# Side-chain changes in a minibinder against a Rieske domain

The target was the Rieske domain of the vanillate O-demethylase oxygenase subunit from Pseudomonas sp.

Target sequence: MICNERMVIYRGAGQRVAALEDFCPHRGAPLSLGSIQDGKLVCGYHGLVMDCDGRTASMPAQRVQAFPCIRAFPAQERHGFIWV

Starting binder, the first reference: GLSIHRIKDGEPKSVERSSGIVVVPPDRPIGASEVSIERLSSNTVRIRLKTRNSRIEQIFRIINNRPELVERREQ

None of these binders was made or assayed; all structures and binding effects are predictions.

## 1. Ile21Tyr, Val23Glu, Pro67Tyr

Binder Ile21 grazed target Trp83 and Val84, Val23 lay against target Phe81 and Trp83, and Pro67 fitted against target Arg78, His79 and Trp83. Predicted affinity decreased sharply, and the starting binder remained the reference. The variant could not be placed reliably on the target. A charge beside aromatic rings and bulky tyrosines may have disrupted the fit around Trp83.

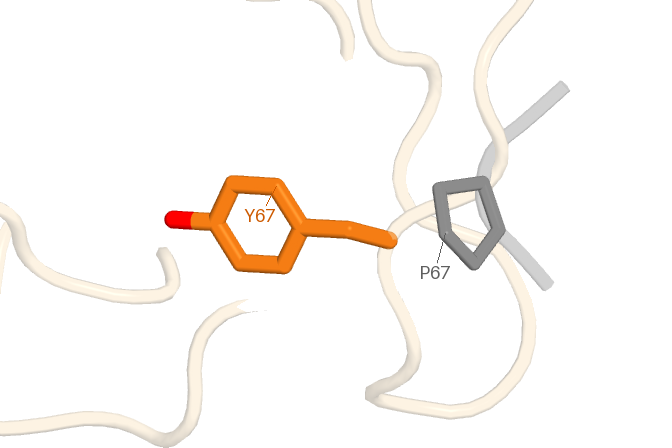
Pro67Tyr, with the old binder overlaid on the new pose, the old side chain gray and the new orange; target residues, elsewhere blue, are too distant to appear. Throughout, dashed lines are the polar contacts of just the one model drawn; only those that persist from model to model count as bonds in the text.

## 2. Pro12Tyr, Ser14His, Phe60Ile

Binder Pro12 rested on target Ser32, Ile36 and Leu41, Ser14 hydrogen-bonded to target Arg6 and Asp22, and Phe60 touched target His79 and Trp83. The changes were predicted to be neutral and were not kept. Ile60 preserved its contacts, but Tyr12 and His14 disengaged as the binder shifted. New bonds from its N-terminus to target Asn4 and Glu5 may have offset lost strand pairing.

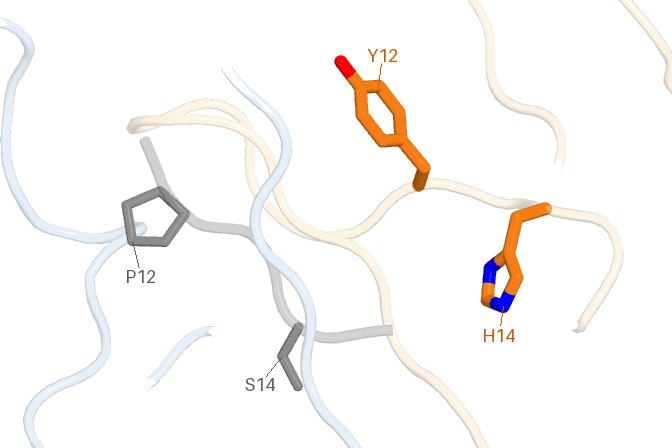
Pro12Tyr and Ser14His, with the old binder overlaid on the new pose.

## 3. Ser18Asn, Pro26Gln, Leu69Ser

Binder Pro26 sat against target Gly80, while Ser18 and Leu69 brushed target Asn4 and His79, respectively. This variant was predicted to bind more weakly and was dropped. Gln26 hydrogen-bonded to target Glu77 and Gly80, but binder Ile47 and Ile62 left target Trp83, and binder Glu68 lost its salt bridge to target Arg78. Those losses probably outweighed the local gain.

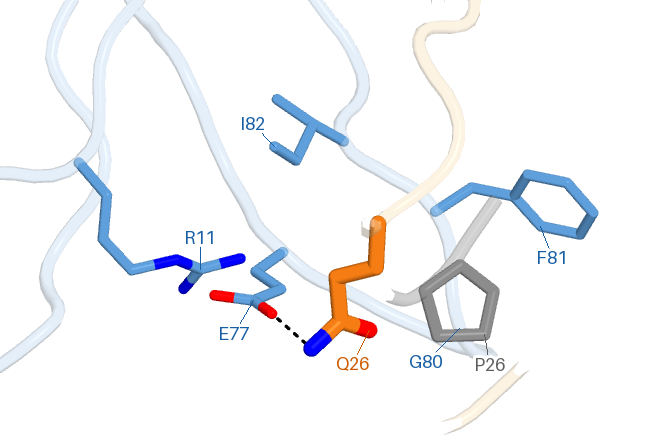
Pro26Gln near target Arg11, Glu77 and Gly80.

## 4. Lys13Leu, Ser14Arg, Pro29Glu

Binder Lys13 paired its backbone with target Ile9, Ser14 bonded to target Arg6 and Asp22, and Pro29 had no lasting partner. Predicted affinity increased, making this variant the reference. Leu13 retained the pairing, Arg14 lay against target Ser32 and the like-charged Arg6, and Glu29 formed a salt bridge with target Arg11, though close to target Glu77. The bridge and added packing may have helped, but no change was isolated.

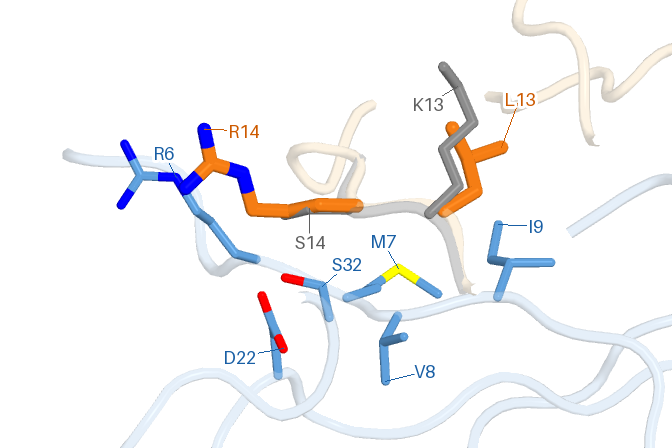
Ser14Arg and Lys13Leu near target Arg6, Ile9, Asp22 and Ser32.

## 5. Val15Glu, Val23Ile, Asn65Gln

In the reference, binder Val15 covered target Met7 and Ile9, Val23 touched target Ile82, and the Asn65 backbone bonded to target Gln76. The combination was predicted to be damaging and was discarded. Backbone bonds survived and Ile23 reached target Ile9, but binder Glu15 and Ile7 no longer touched that residue. A carboxylate probably suited this hydrophobic patch poorly.

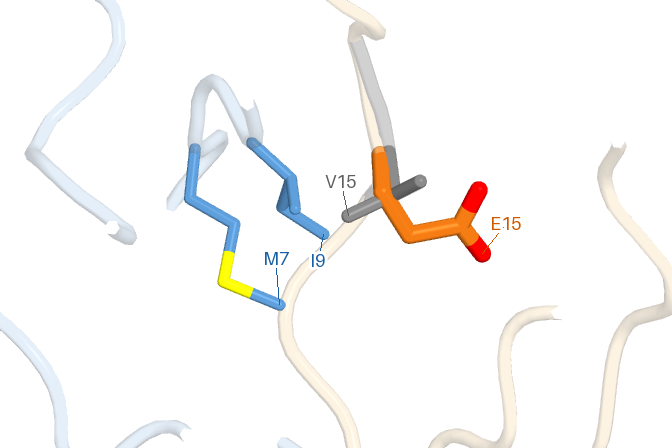
Val15Glu beside target Met7 and Ile9.

## 6. Pro12Gln, Arg17Trp, Leu49Met

Binder Pro12 contacted target Ser32, Ile36 and Leu41; Arg17 formed a salt bridge with target Glu5; and Leu49 met target Phe81. Predicted affinity probably decreased, so the reference stood. Gln12 bonded to the target backbone at Ser32 and Gly34 but left Ile36, while Trp17 and Met49 preserved their packing. Losing the salt bridge or proline's nonpolar fit could explain a decline.

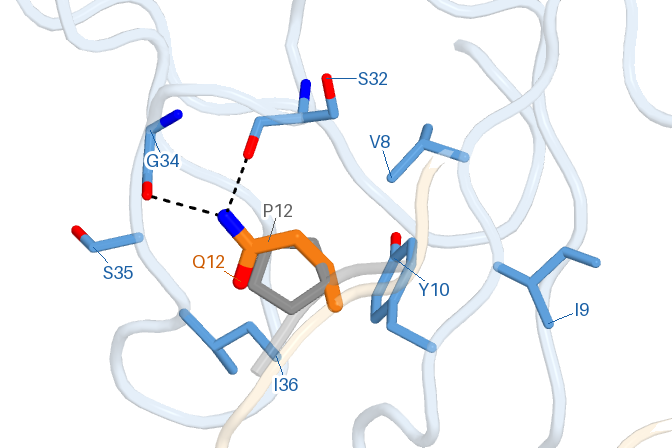
Pro12Gln among target Val8, Ser32, Gly34 and Ile36.

## 7. Ser3Ile, Gly10Asp, Arg14Glu

Binder Ser3 had no stable contact, Gly10 skimmed target Ile36, and Arg14 leaned on target Arg6 and Ser32. These changes were predicted to be strongly deleterious and were rejected. Glu14 gained a salt bridge with target Arg6 but also sat near target Asp22. Repulsion between the acids may have contributed, although the contacts hardly explain so large a loss.

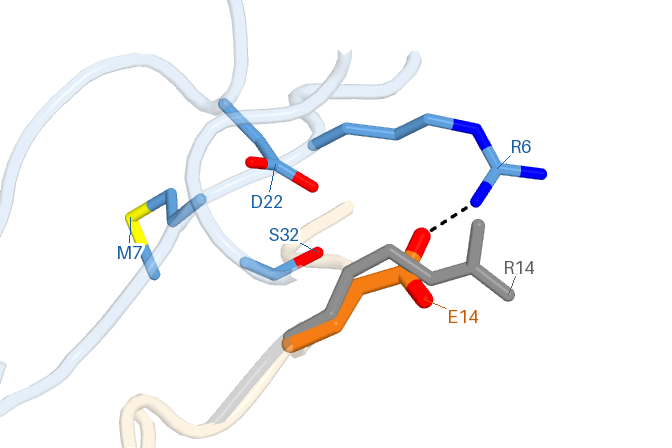
Arg14Glu near target Arg6, Asp22 and Ser32.

## 8. His5Glu, Ile7Leu, Pro26Gly

Binder Ile7 touched target Ile9, whereas His5 and, in this reference, Pro26 lacked steady partners. The variant was predicted to bind slightly more tightly and became the reference. Leu7 spread across target Ile9, Tyr10 and Ile82, and Gly26 paired its backbone with target Gly80; binder Glu5 stayed free. Leucine's different branching and glycine's flexibility plausibly let both loops settle closer.

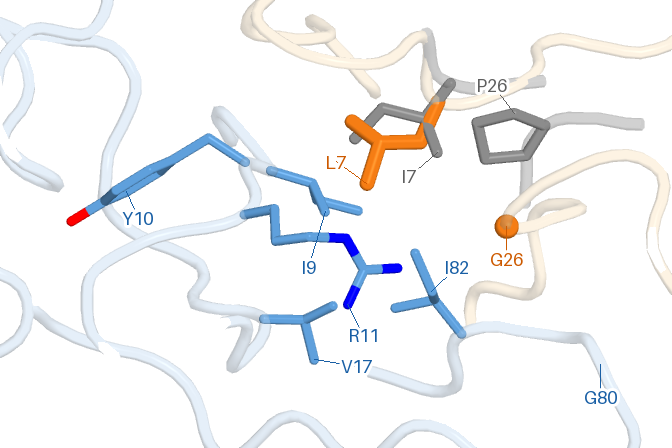
Ile7Leu and Pro26Gly with target Ile9, Tyr10, Gly80 and Ile82.

## 9. Leu49Tyr, Asn65Gly

Binder Leu49 now only grazed target Phe81, and Asn65 bonded through its backbone to target Gln76. Predicted affinity decreased, and the pair was set aside. Tyr49 pressed against Phe81 and Gly65 kept the bond, but binder Arg14, Glu16 and Val24 lost packing on target Ser32, Arg6 and Ile82, respectively. The cost may therefore have arisen away from the changed sites.

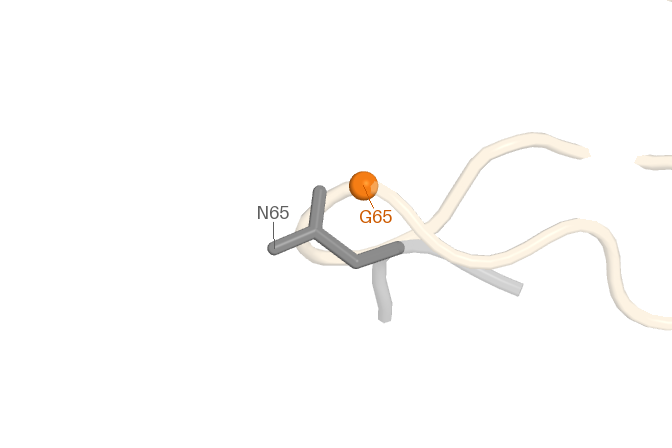
Asn65Gly, with no target residue near enough to draw.

## 10. Leu49Tyr, Lys50Arg, Thr51Ile

Of these binder residues, only Leu49 reached the target, lightly, at Phe81. The changes were predicted to be tolerated, leaving the reference in place. Tyr49 again engaged Phe81, while Arg50 and Ile51 found no partner. A new salt bridge from binder Arg28 to target Glu77 may have helped balance contacts lost elsewhere.

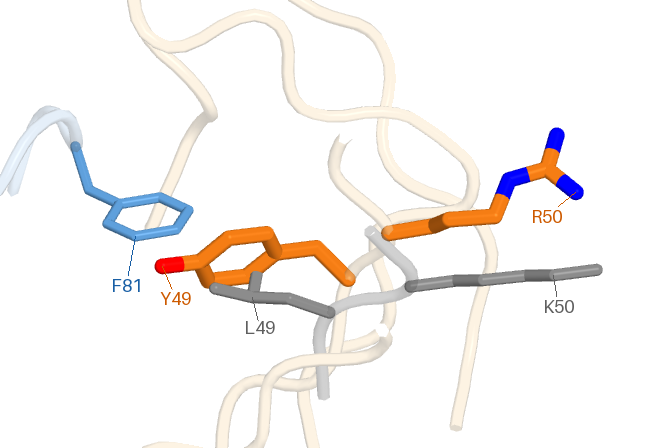
Leu49Tyr and Lys50Arg with target Phe81.

## 11. Arg28Pro, Leu49Tyr, Thr51Ile

Binder Arg28 and Thr51 made no persistent contact in the reference, and Leu49 brushed target Phe81. Predicted affinity was essentially unchanged, and nothing was carried forward. Tyr49 met Phe81 as binder Val35 withdrew from it, suggesting an exchange of packing with little net gain.

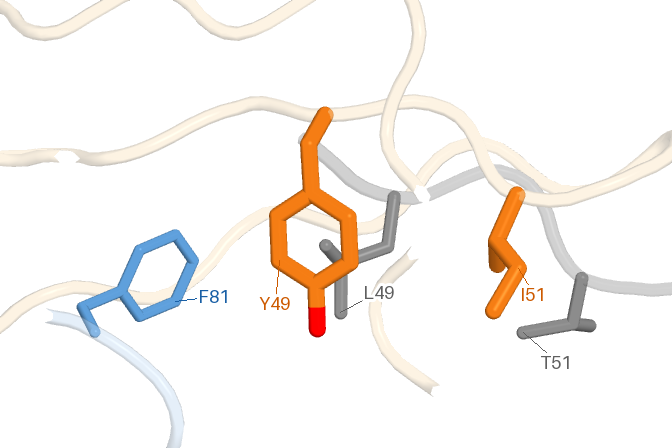
Leu49Tyr and Thr51Ile with target Phe81.

## 12. Leu13Val, Arg14Leu, Val24Glu

Binder Leu13 paired with target Ile9, Arg14 touched target Ser32, and Val24 both paired with and rested on target Ile82. The variant was predicted to bind more weakly, so the reference held. Backbone pairing persisted and Leu14 met target Arg6 and Asp22, but binder Glu24 and Leu7 no longer covered Ile82. Placing a charge beside that hydrophobic side chain was one likely cost; removing Arg14 may have been another.

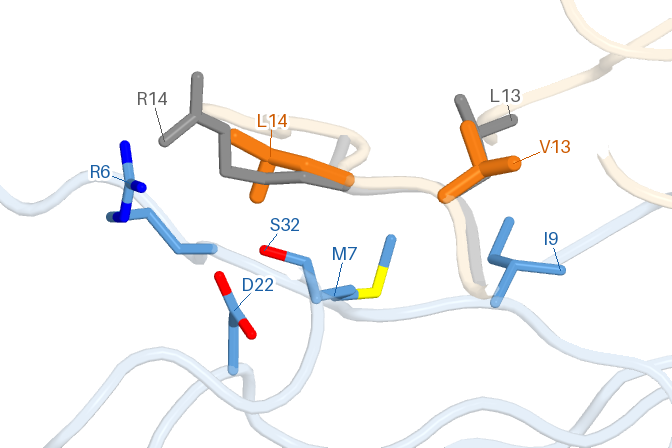
Arg14Leu and Leu13Val near target Arg6, Ile9 and Asp22.

## 13. Leu2Pro, Gly10Asp, Leu49Tyr

Binder Leu2 had no regular partner, while Gly10 and Leu49 just reached target Ile36 and Phe81, respectively. Together the changes were predicted to be beneficial, giving a new reference. Tyr49 lay against Phe81, and target Arg11 gained packing from binder Leu7 and a salt bridge from binder Asp9. Pro2 and Asp10 added no contacts themselves but may have shaped that loop. Tyr49 cannot be credited alone, since its earlier combinations brought no predicted gain.

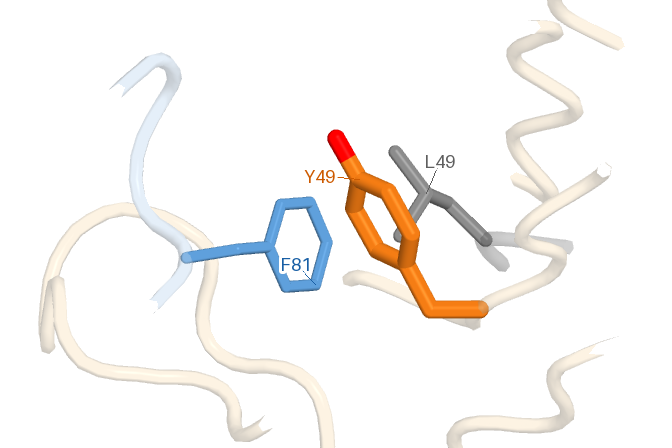
Leu49Tyr against target Phe81.

## 14. Ser3Pro, Asn53Arg

Neither Ser3 nor Asn53, both in binder loops, consistently touched the target. Their replacement was predicted to be neutral and was not retained. Pro3 and Arg53 also stayed off the interface, and contact shifts elsewhere apparently cancelled out.

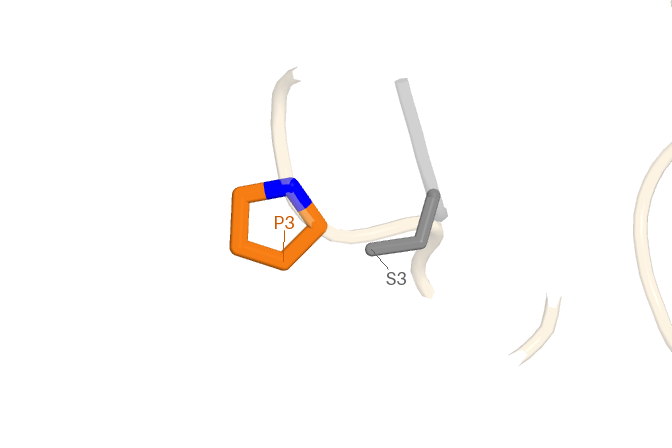
Ser3Pro, with no target residue in drawing range.

## 15. Gln58Glu, Asn65Gly

Binder Gln58 skimmed target Phe81, and the Asn65 backbone bonded to target Gln76. A slight increase in predicted affinity made this variant the reference. Glu58 and Gly65 kept the same contacts, which leaves the gain unexplained. Gly65 had also appeared in the unfavorable variant 9, so its effect may depend on the accompanying changes.

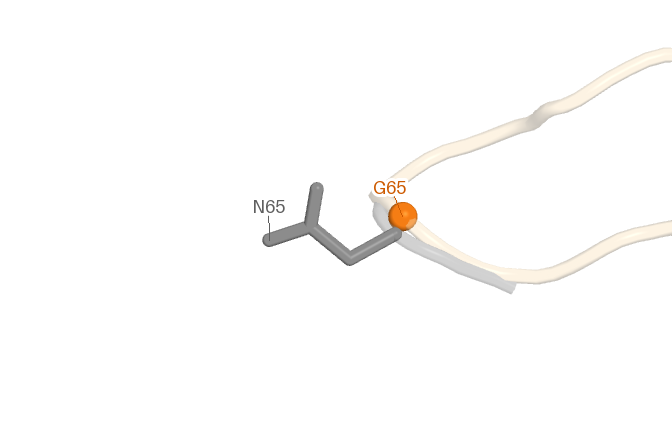
Asn65Gly, shown without target residues because none is close enough.

## What the predictions favor

Variant 15 was the best overall and was predicted to bind far more tightly than the starting binder. It combined the changes of variants 4, 8, 13 and 15.

Final binder: GPSIERLKDDEPLRVERSSGIVVVPGDREIGASEVSIERLSSNTVRIRYKTRNSRIEEIFRIINGRPELVERREQ

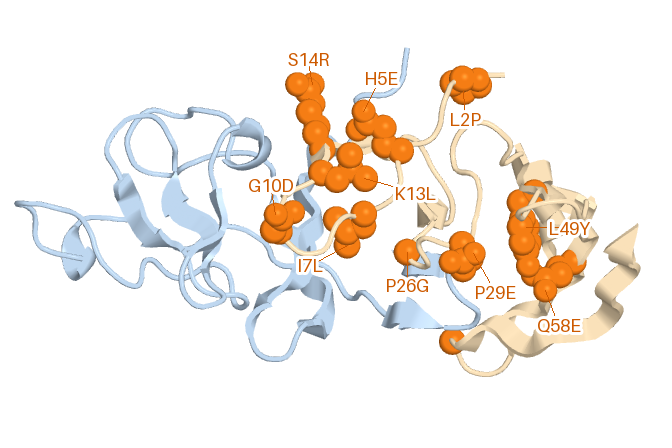
The final complex, with the target pale blue, the binder pale orange and side chains that differ from the start as orange spheres.

The predictions favor a binder that pairs its strands with the target's: binder positions 13, 15 and 17 with target Ile9, Met7 and Glu5, and positions 22 and 24 with target Val84 and Ile82. Binder Gly26 extended this pairing to target Gly80.

Around that framework, they favor nonpolar and aromatic side chains. Binder Val23, Ile47, Tyr49, Phe60, Ile62 and Pro67 covered the target patch of His79, Phe81 and Trp83. Binder Leu7 and Val15 shielded target Ile9, and binder Pro12 fitted against target Ile36 and Leu41. Complementary charges completed the interface, with binder Asp9, Glu16, Arg17 and Glu68 facing target Arg11, Arg6, Glu5 and Arg78, respectively. The best variants kept arginine at binder position 14 despite the nearby target Arg6.

The predictions disfavor glutamate at binder positions 14, 15, 23 and 24, and new polar bonds gained at the expense of packing on target Trp83. Because every variant combined several changes, these preferences for individual positions remain inferences.